Designing a minibinder against a histidine phosphotransferase

The target was a histidine phosphotransferase from Desulfovibrionaceae, or possibly one domain of it.

Target sequence: MSNKITVQVDEDLEDIMPRYLEIRHKELVELETAVQDQDFDQIRMLGHKLKGTGAAYGFEELTRLGNIIEDQAVEKIMENVPESTAQVRNYLENVEIEYVEMD

Starting binder, 94 residues: SLRRRKILFYVKFSELREEVVRRVKNVKGVDGEKLYEAIYNAVKSAEDDVFPALVVGKGGKKLTVFIHKEPDEDEENSELRILIRYEVDEDDDQ

Predicted complex (target, then binder):
């Protein structure tokens, strides 16, 4: 019944993944605060950071959502930003990592 | 055909140049000094101790470098964990 999302991550990154995820969660909290404050510059910056730090580590959805959030902030479409932000939280709360060999 | 290769090592920041150059000396098409400079600049500009992937290289060959820094009050004593991923043509091994 869980809404789990499997992410494949290079096994050689396993030892840094707790810190990686800690930073993503810190950025999510900052984003939620920026949304509450309607701070478009901060929303844009945090969306850009999520976009840039997702895909290379295997977290393609962070890159997708970060790009959406960044675009929303640039266009100042505040009405959609809370939903996009909630999708980031749901993703991070429900990911499970599968470590894979990359040979 | 292309095959993936990787190099994983730990190094103190003070020893970064020597170790990077040594580790990639046999990697075809890689300039170890330029790779060192890219890693050095990424470390000096970093706000966090887990960095975005760094892409280095050109001409159809590239390296992806993952850097994790264990901070120290004396930056020269900071330990870096470096994972370099790259591709080689099977002919490079022969």
């Amino acid at each position: 019944m869980s809404n789990k999302i499997t992410v494949q991550v290079d096994e050689d990154l396993e030892d840094i993944m707790p810190r990686y995820l800690e930073i993503r969660h810190k950025e999510l909290v900052e984003l939620e605060t920026a949304v509450q404050d309607q701070d478009f510059d901060q929303i844009r910056m945090l969306g850009h950071k999520l976009k840039g730090t997702g895909a290379a580590y295997g977290f393609e959805e962070l890159t997708r959502l970060g790009n959406i959030i960044e675009d929303q902030a640039v266009e100042k479409i505040m009405e959609n930003v809370p939903e996009s932000t909630a999708q980031v939280r749901n993703y991070l709360e429900n990911v499970e990592i599968e470590y894979v060999e990359m040979d | 055909s292309l095959r993936r290769r990787k190099i994983l090592f730990y190094v103190k920041f003070s020893e970064l140049r020597e170790e990077v150059v040594r580790r990639v000396k046999n990697v075809k098409g890689v300039d170890g000094e330029k790779l060192y400079e890219a890693i050095y600049n990424a470390v000096k500009s970093a706000e966090d101790d887990v960095f975005p992937a760094l892409v280095v290289g050109k001409g159809g060959k590239k390296l992806t470098v993952f850097i994790h820094k264990e901070p120290d009050e004396d930056e020269e004593n900071s330990e870096l964990r470096i994972l370099i991923r790259y591709e080689v043509d099977e002919d490079d091994d022969q």

The target's site was mostly helical. It offered an acidic patch (D10, D12, D15), a largely nonpolar surface (L13, I16, Y20, I23, A56, Y57) and several basic residues (R19, K26, K49). The binder met it with four strands and a loop. All structures and outcomes here were computed, and none was measured experimentally. Each round made replacements in the baseline, the best design up to that point.

Round 1. The R81->Y variant was predicted to bind far less tightly than the baseline. Binder R81, on the fourth strand, had formed a salt bridge with target D15, hydrogen-bonded to the D12 backbone and rested against I16. Tyrosine lacks the charge that suits this acidic patch, which may explain why no reliable binding position emerged.

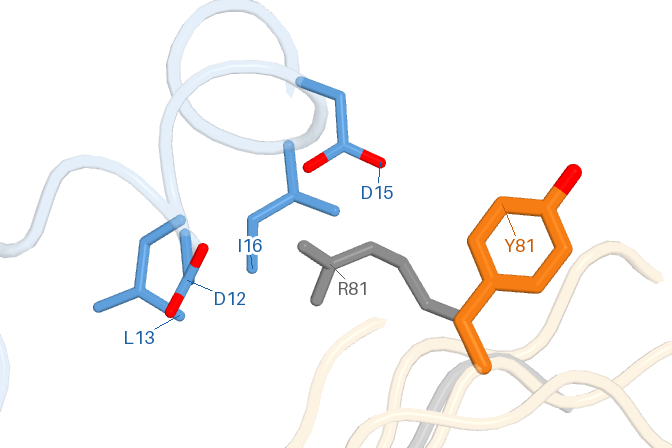
R81->Y is overlaid on the earlier pose near target D12, D15 and I16, with the old side chain gray, the new one orange and target residues blue. Dashes in these pictures mark polar contacts in a single prediction; the text counts only contacts that most of the models share.

Round 2. Under Y10->K/R81->V, the modelled interface became far weaker. Binder Y10, on the first strand, had hydrogen-bonded to target D15, so both replacements removed partners of that aspartate. The variant could not be placed reliably, and the two effects could not be separated.

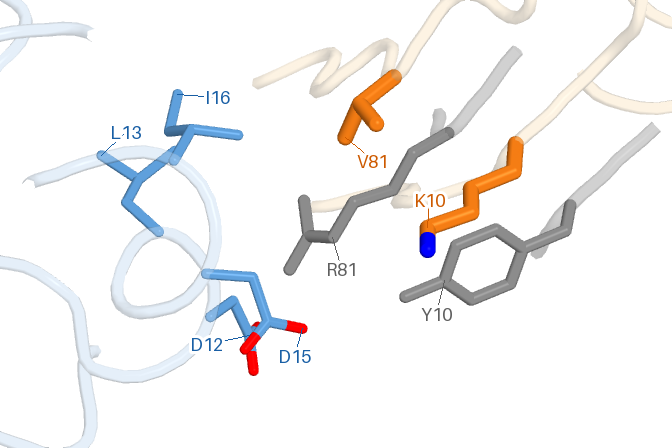
Y10->K/R81->V is shown with target D12, D15 and I16.

Round 3. F66->V/R85->M was computed to be unfavorable for binding. Binder F66, on the third strand, had lain against target L13, A56 and Y57, and the smaller valine lost A56. On the fourth strand, methionine reduced R85's salt bridge with target D10 to a glancing contact. Either loss could have mattered.

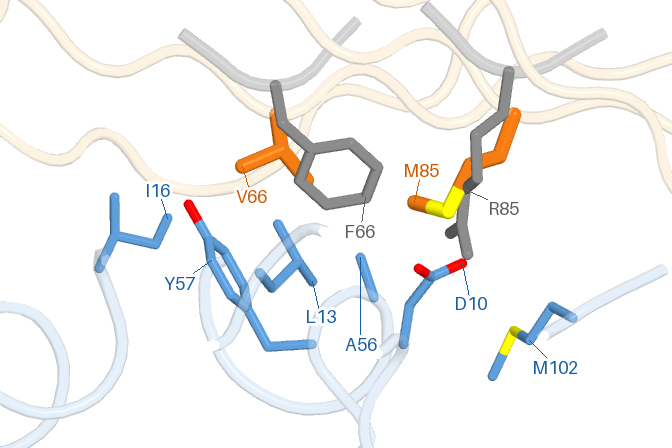
F66->V/R85->M is shown with target D10, L13, A56 and Y57.

Round 4. In the H68->Y variant, predicted recognition of the target was better. Both rings at this third-strand position touched target I16, so no new partner explained the gain, although the larger tyrosine perhaps covered that nonpolar side chain more fully. This variant became the baseline.

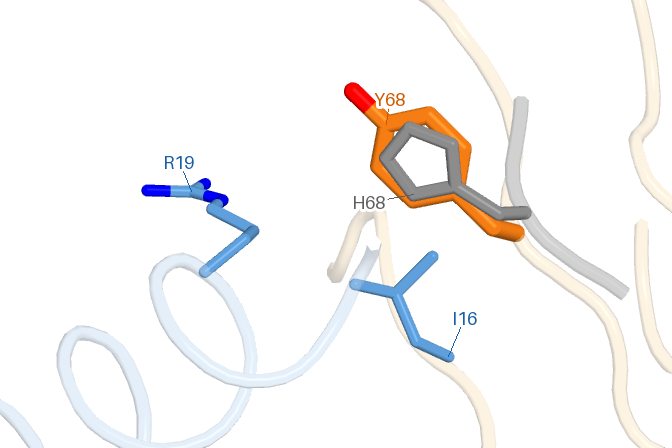
H68->Y is shown with target I16 and R19.

Round 5. In this model, L83->W/R85->G appeared to leave the binder worse at binding. Binder L83, on the fourth strand, had touched target D12 and L13. Tryptophan reached target L13 and M102 and hydrogen-bonded to D10, while glycine gave up the D10 salt bridge. The binder shifted, and its F51 lost a backbone hydrogen bond to target Y57. The losses apparently outweighed the gains.

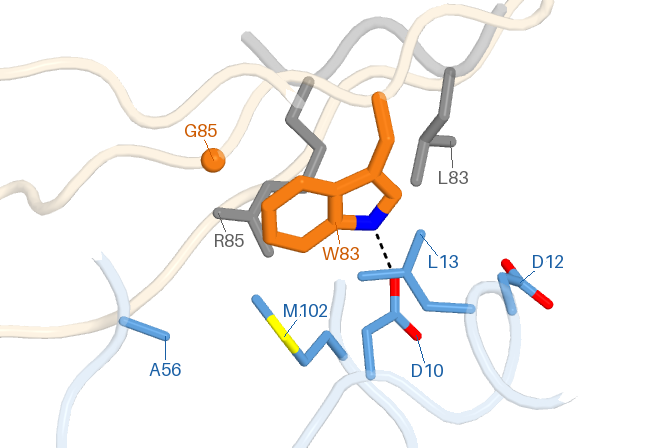
L83->W/R85->G is shown with target D10, D12, L13 and M102.

Round 6. For R4->W/R85->D, the model gave severely impaired binding. Binder R4, on the first strand, had touched target M102, and R85 had paired with target D10. No dependable arrangement was found for the variant. Repulsion between the new aspartate and D10 was a plausible cause, though the tryptophan may have contributed.

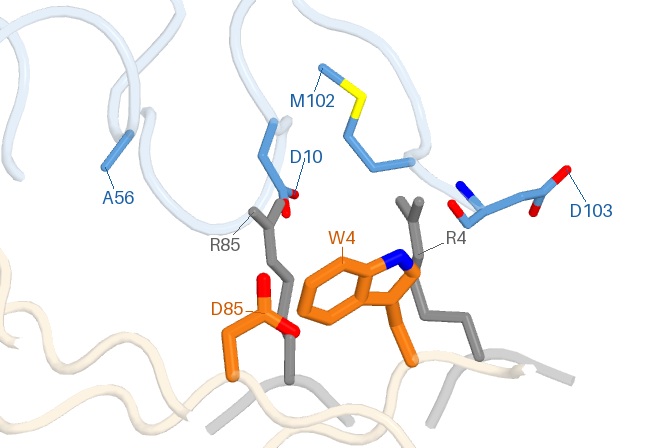
R4->W/R85->D is shown with target D10, A56, M102 and D103.

Round 7. The F66->A variant was predicted to bind less tightly than the baseline. Alanine kept target A56 and Y57 but no longer reached L13, and binder R85 lost its salt bridge to target D10. New contacts elsewhere did not compensate, suggesting that the ring filled space a methyl group could not.

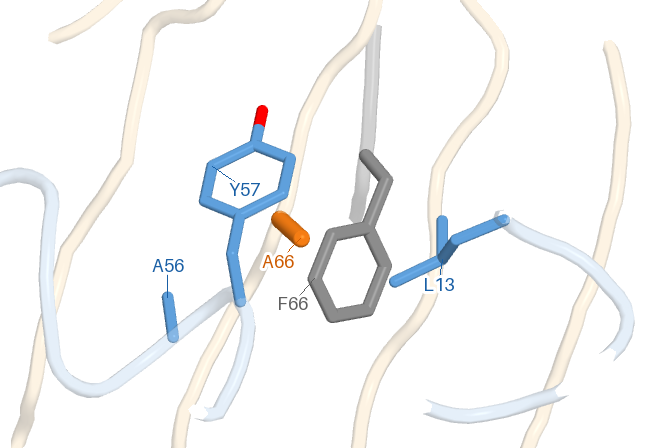
F66->A is shown with target L13, A56 and Y57.

Round 8. Under R81->Y, now in the baseline carrying Y68, the computed interface again became far weaker. Arginine had still held target D15 and the D12 backbone, whereas the variant had no trustworthy placement. The apparent need for arginine had survived the change at binder position 68.

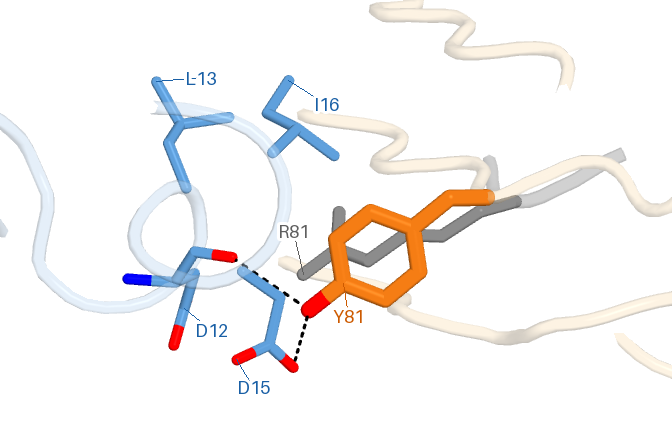
R81->Y is shown with target D12, L13, D15 and I16.

Round 9. R4->M/K25->R was predicted to be favorable for binding. Binder position 4 exchanged its contact with target M102 for one with D103, including a hydrogen bond between backbones. Loop position 25 made no lasting target contact before or after. Methionine was thus the likelier contributor, but it was not tested alone. Both replacements entered the baseline.

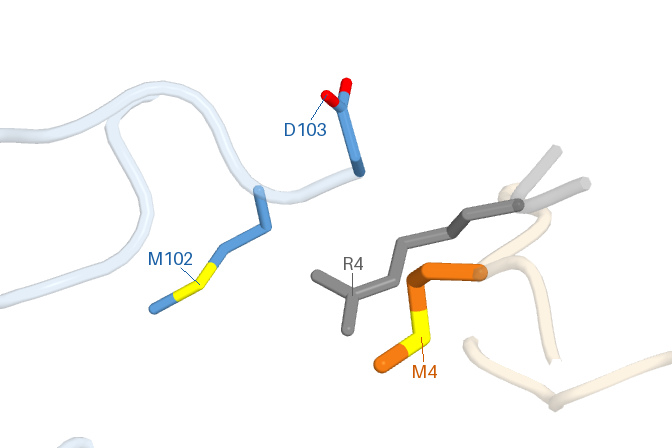
R4->M is shown with target M102 and D103.

Round 10. In the K6->D variant, modelled recognition of the target was much poorer. Binder K6, on the first strand, had formed salt bridges with target D10 and D12. Aspartate put a negative charge beside both, probably turning attraction into repulsion.

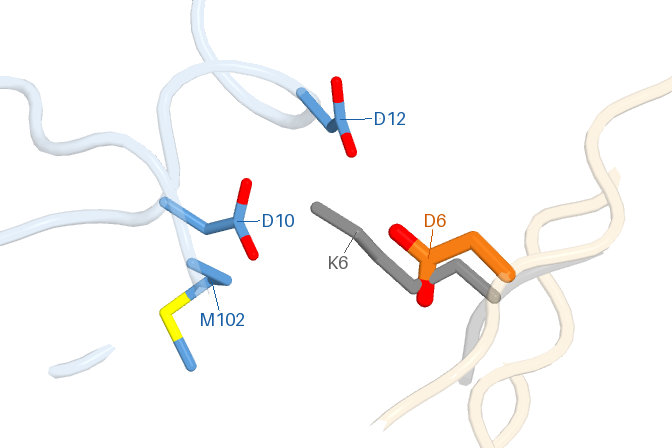
K6->D is shown with target D10, D12 and M102.

Round 11. In this model, D48->F/F66->M left the binder far worse at binding. Binder loop residue D48 had touched target I23 and paired with K26. Phenylalanine instead lay against target H48, K49, G52 and T53, while binder M66 lost target L13. The binder shifted and its salt bridges were rearranged, so neither replacement could be blamed alone.

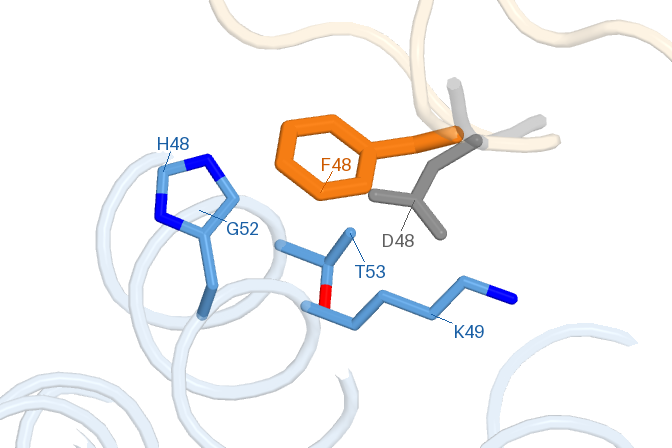
D48->F is shown near target H48, K49, G52 and T53, with the old binder overlaid on the new pose.

Round 12. For E47->I/R85->N, the model gave greatly impaired binding. Binder E47, in the loop, had paired with target K49, and binder R85 with target D10. Isoleucine made no stable contact and asparagine only grazed D10. Losing two salt bridges together was the likely cost.

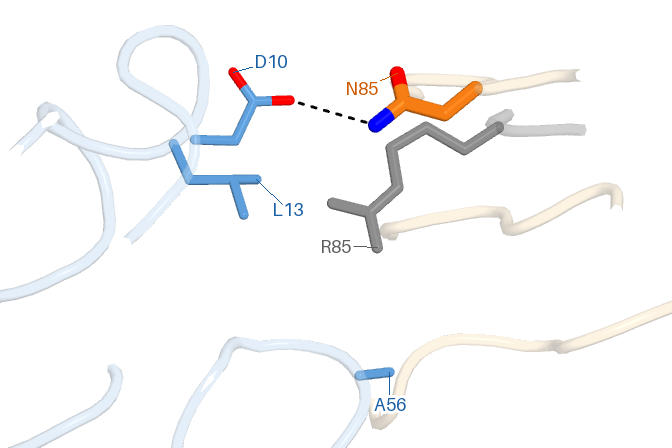
R85->N is shown with target D10, L13 and A56.

Round 13. The F66->I variant was expected to bind far less tightly than the baseline. Isoleucine kept target L13 and Y57 but lost A56, and binder V50 lost target R19. A branched chain may have fitted less well than a flat ring, though the contacts did not explain so large a drop.

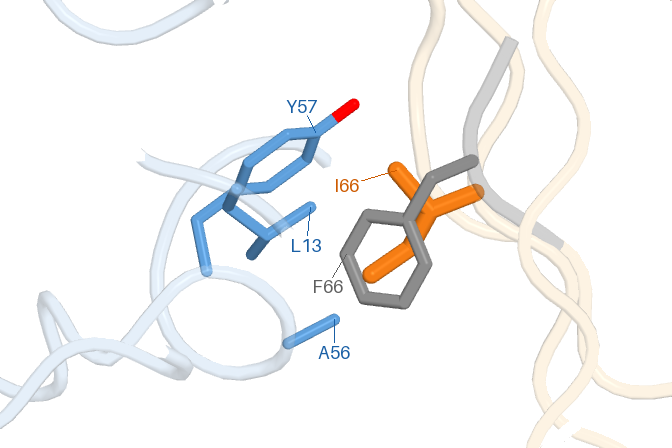
F66->I is shown with target L13, A56 and Y57.

Round 14. Under P52->N, the predicted interface became stronger. Binder P52, on the second strand, had touched target T53. Asparagine instead hydrogen-bonded to the backbone of target G52 and rested against Y57. Proline cannot donate a hydrogen bond, so this new link plausibly helped. N52 was carried forward.

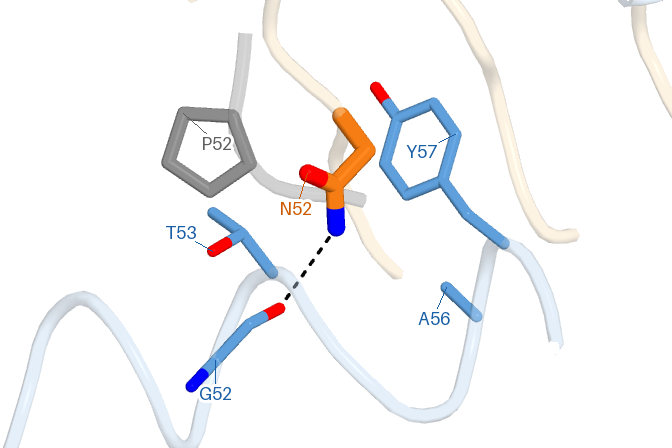
P52->N is shown with target G52, T53 and Y57.

Round 15. F66->Y was computed to be unfavorable for binding. Tyrosine kept the contacts with target L13, A56 and Y57 and added a hydrogen bond to the A56 backbone, so the contacts did not explain the result. Burying a polar hydroxyl may have cost more than that bond returned.

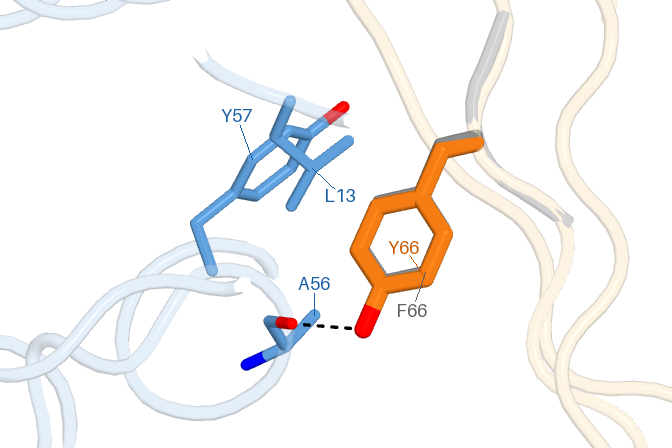
F66->Y is shown with target L13, A56 and Y57.

Round 16. In the D48->I variant, predicted recognition of the target was much poorer. Binder D48 had touched target I23 and paired with K26, despite the nearby negative charge of E27. Isoleucine made no lasting contact, and its binder neighbors lost contacts with target K49 and R19. The aspartate had probably helped hold the whole loop in place.

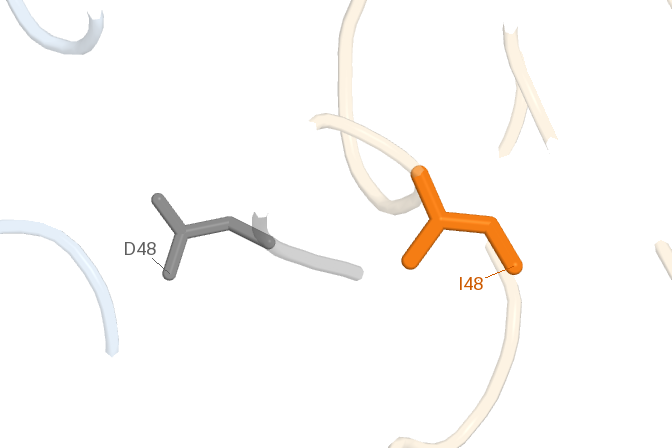
D48->I is shown with the old binder overlaid on the new pose and no target residue near enough to draw.

The best design came from round 14. It carried R4->M/K25->R/P52->N/H68->Y and was predicted to bind far better than the start, with a confidently modelled interface.

Final binder: SLRMRKILFYVKFSELREEVVRRVRNVKGVDGEKLYEAIYNAVKSAEDDVFNALVVGKGGKKLTVFIYKEPDEDEENSELRILIRYEVDEDDDQ

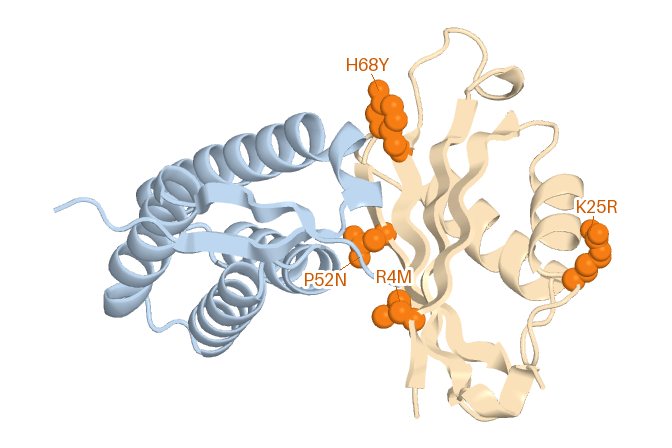
The final complex is shown with the target pale blue, the binder pale orange and side chains that differ from the start as orange spheres.

Overall, the predictions favored charges matched to each part of the site. Binder K6, R81 and R85 faced the target's acidic D10, D12 and D15, while binder E47, D48 and D49 paired with target K49, K26 and R19. Single replacements supported K6, D48 and R81 directly, whereas E47 and R85 were changed only alongside other positions, and D49 never.

On the target's nonpolar surface, the predictions favored phenylalanine at binder position 66 and tyrosine at 68, accompanied by V50 and L83, with a hydrogen-bonding asparagine at 52. Binder M4 and R25 were supported only as a pair, and neither made a steady contact in the final complex. The changes to avoid were removing or reversing the matched charges, even for extra hydrophobic bulk, and exchanging F66 for a smaller, branched or hydroxyl-bearing side chain.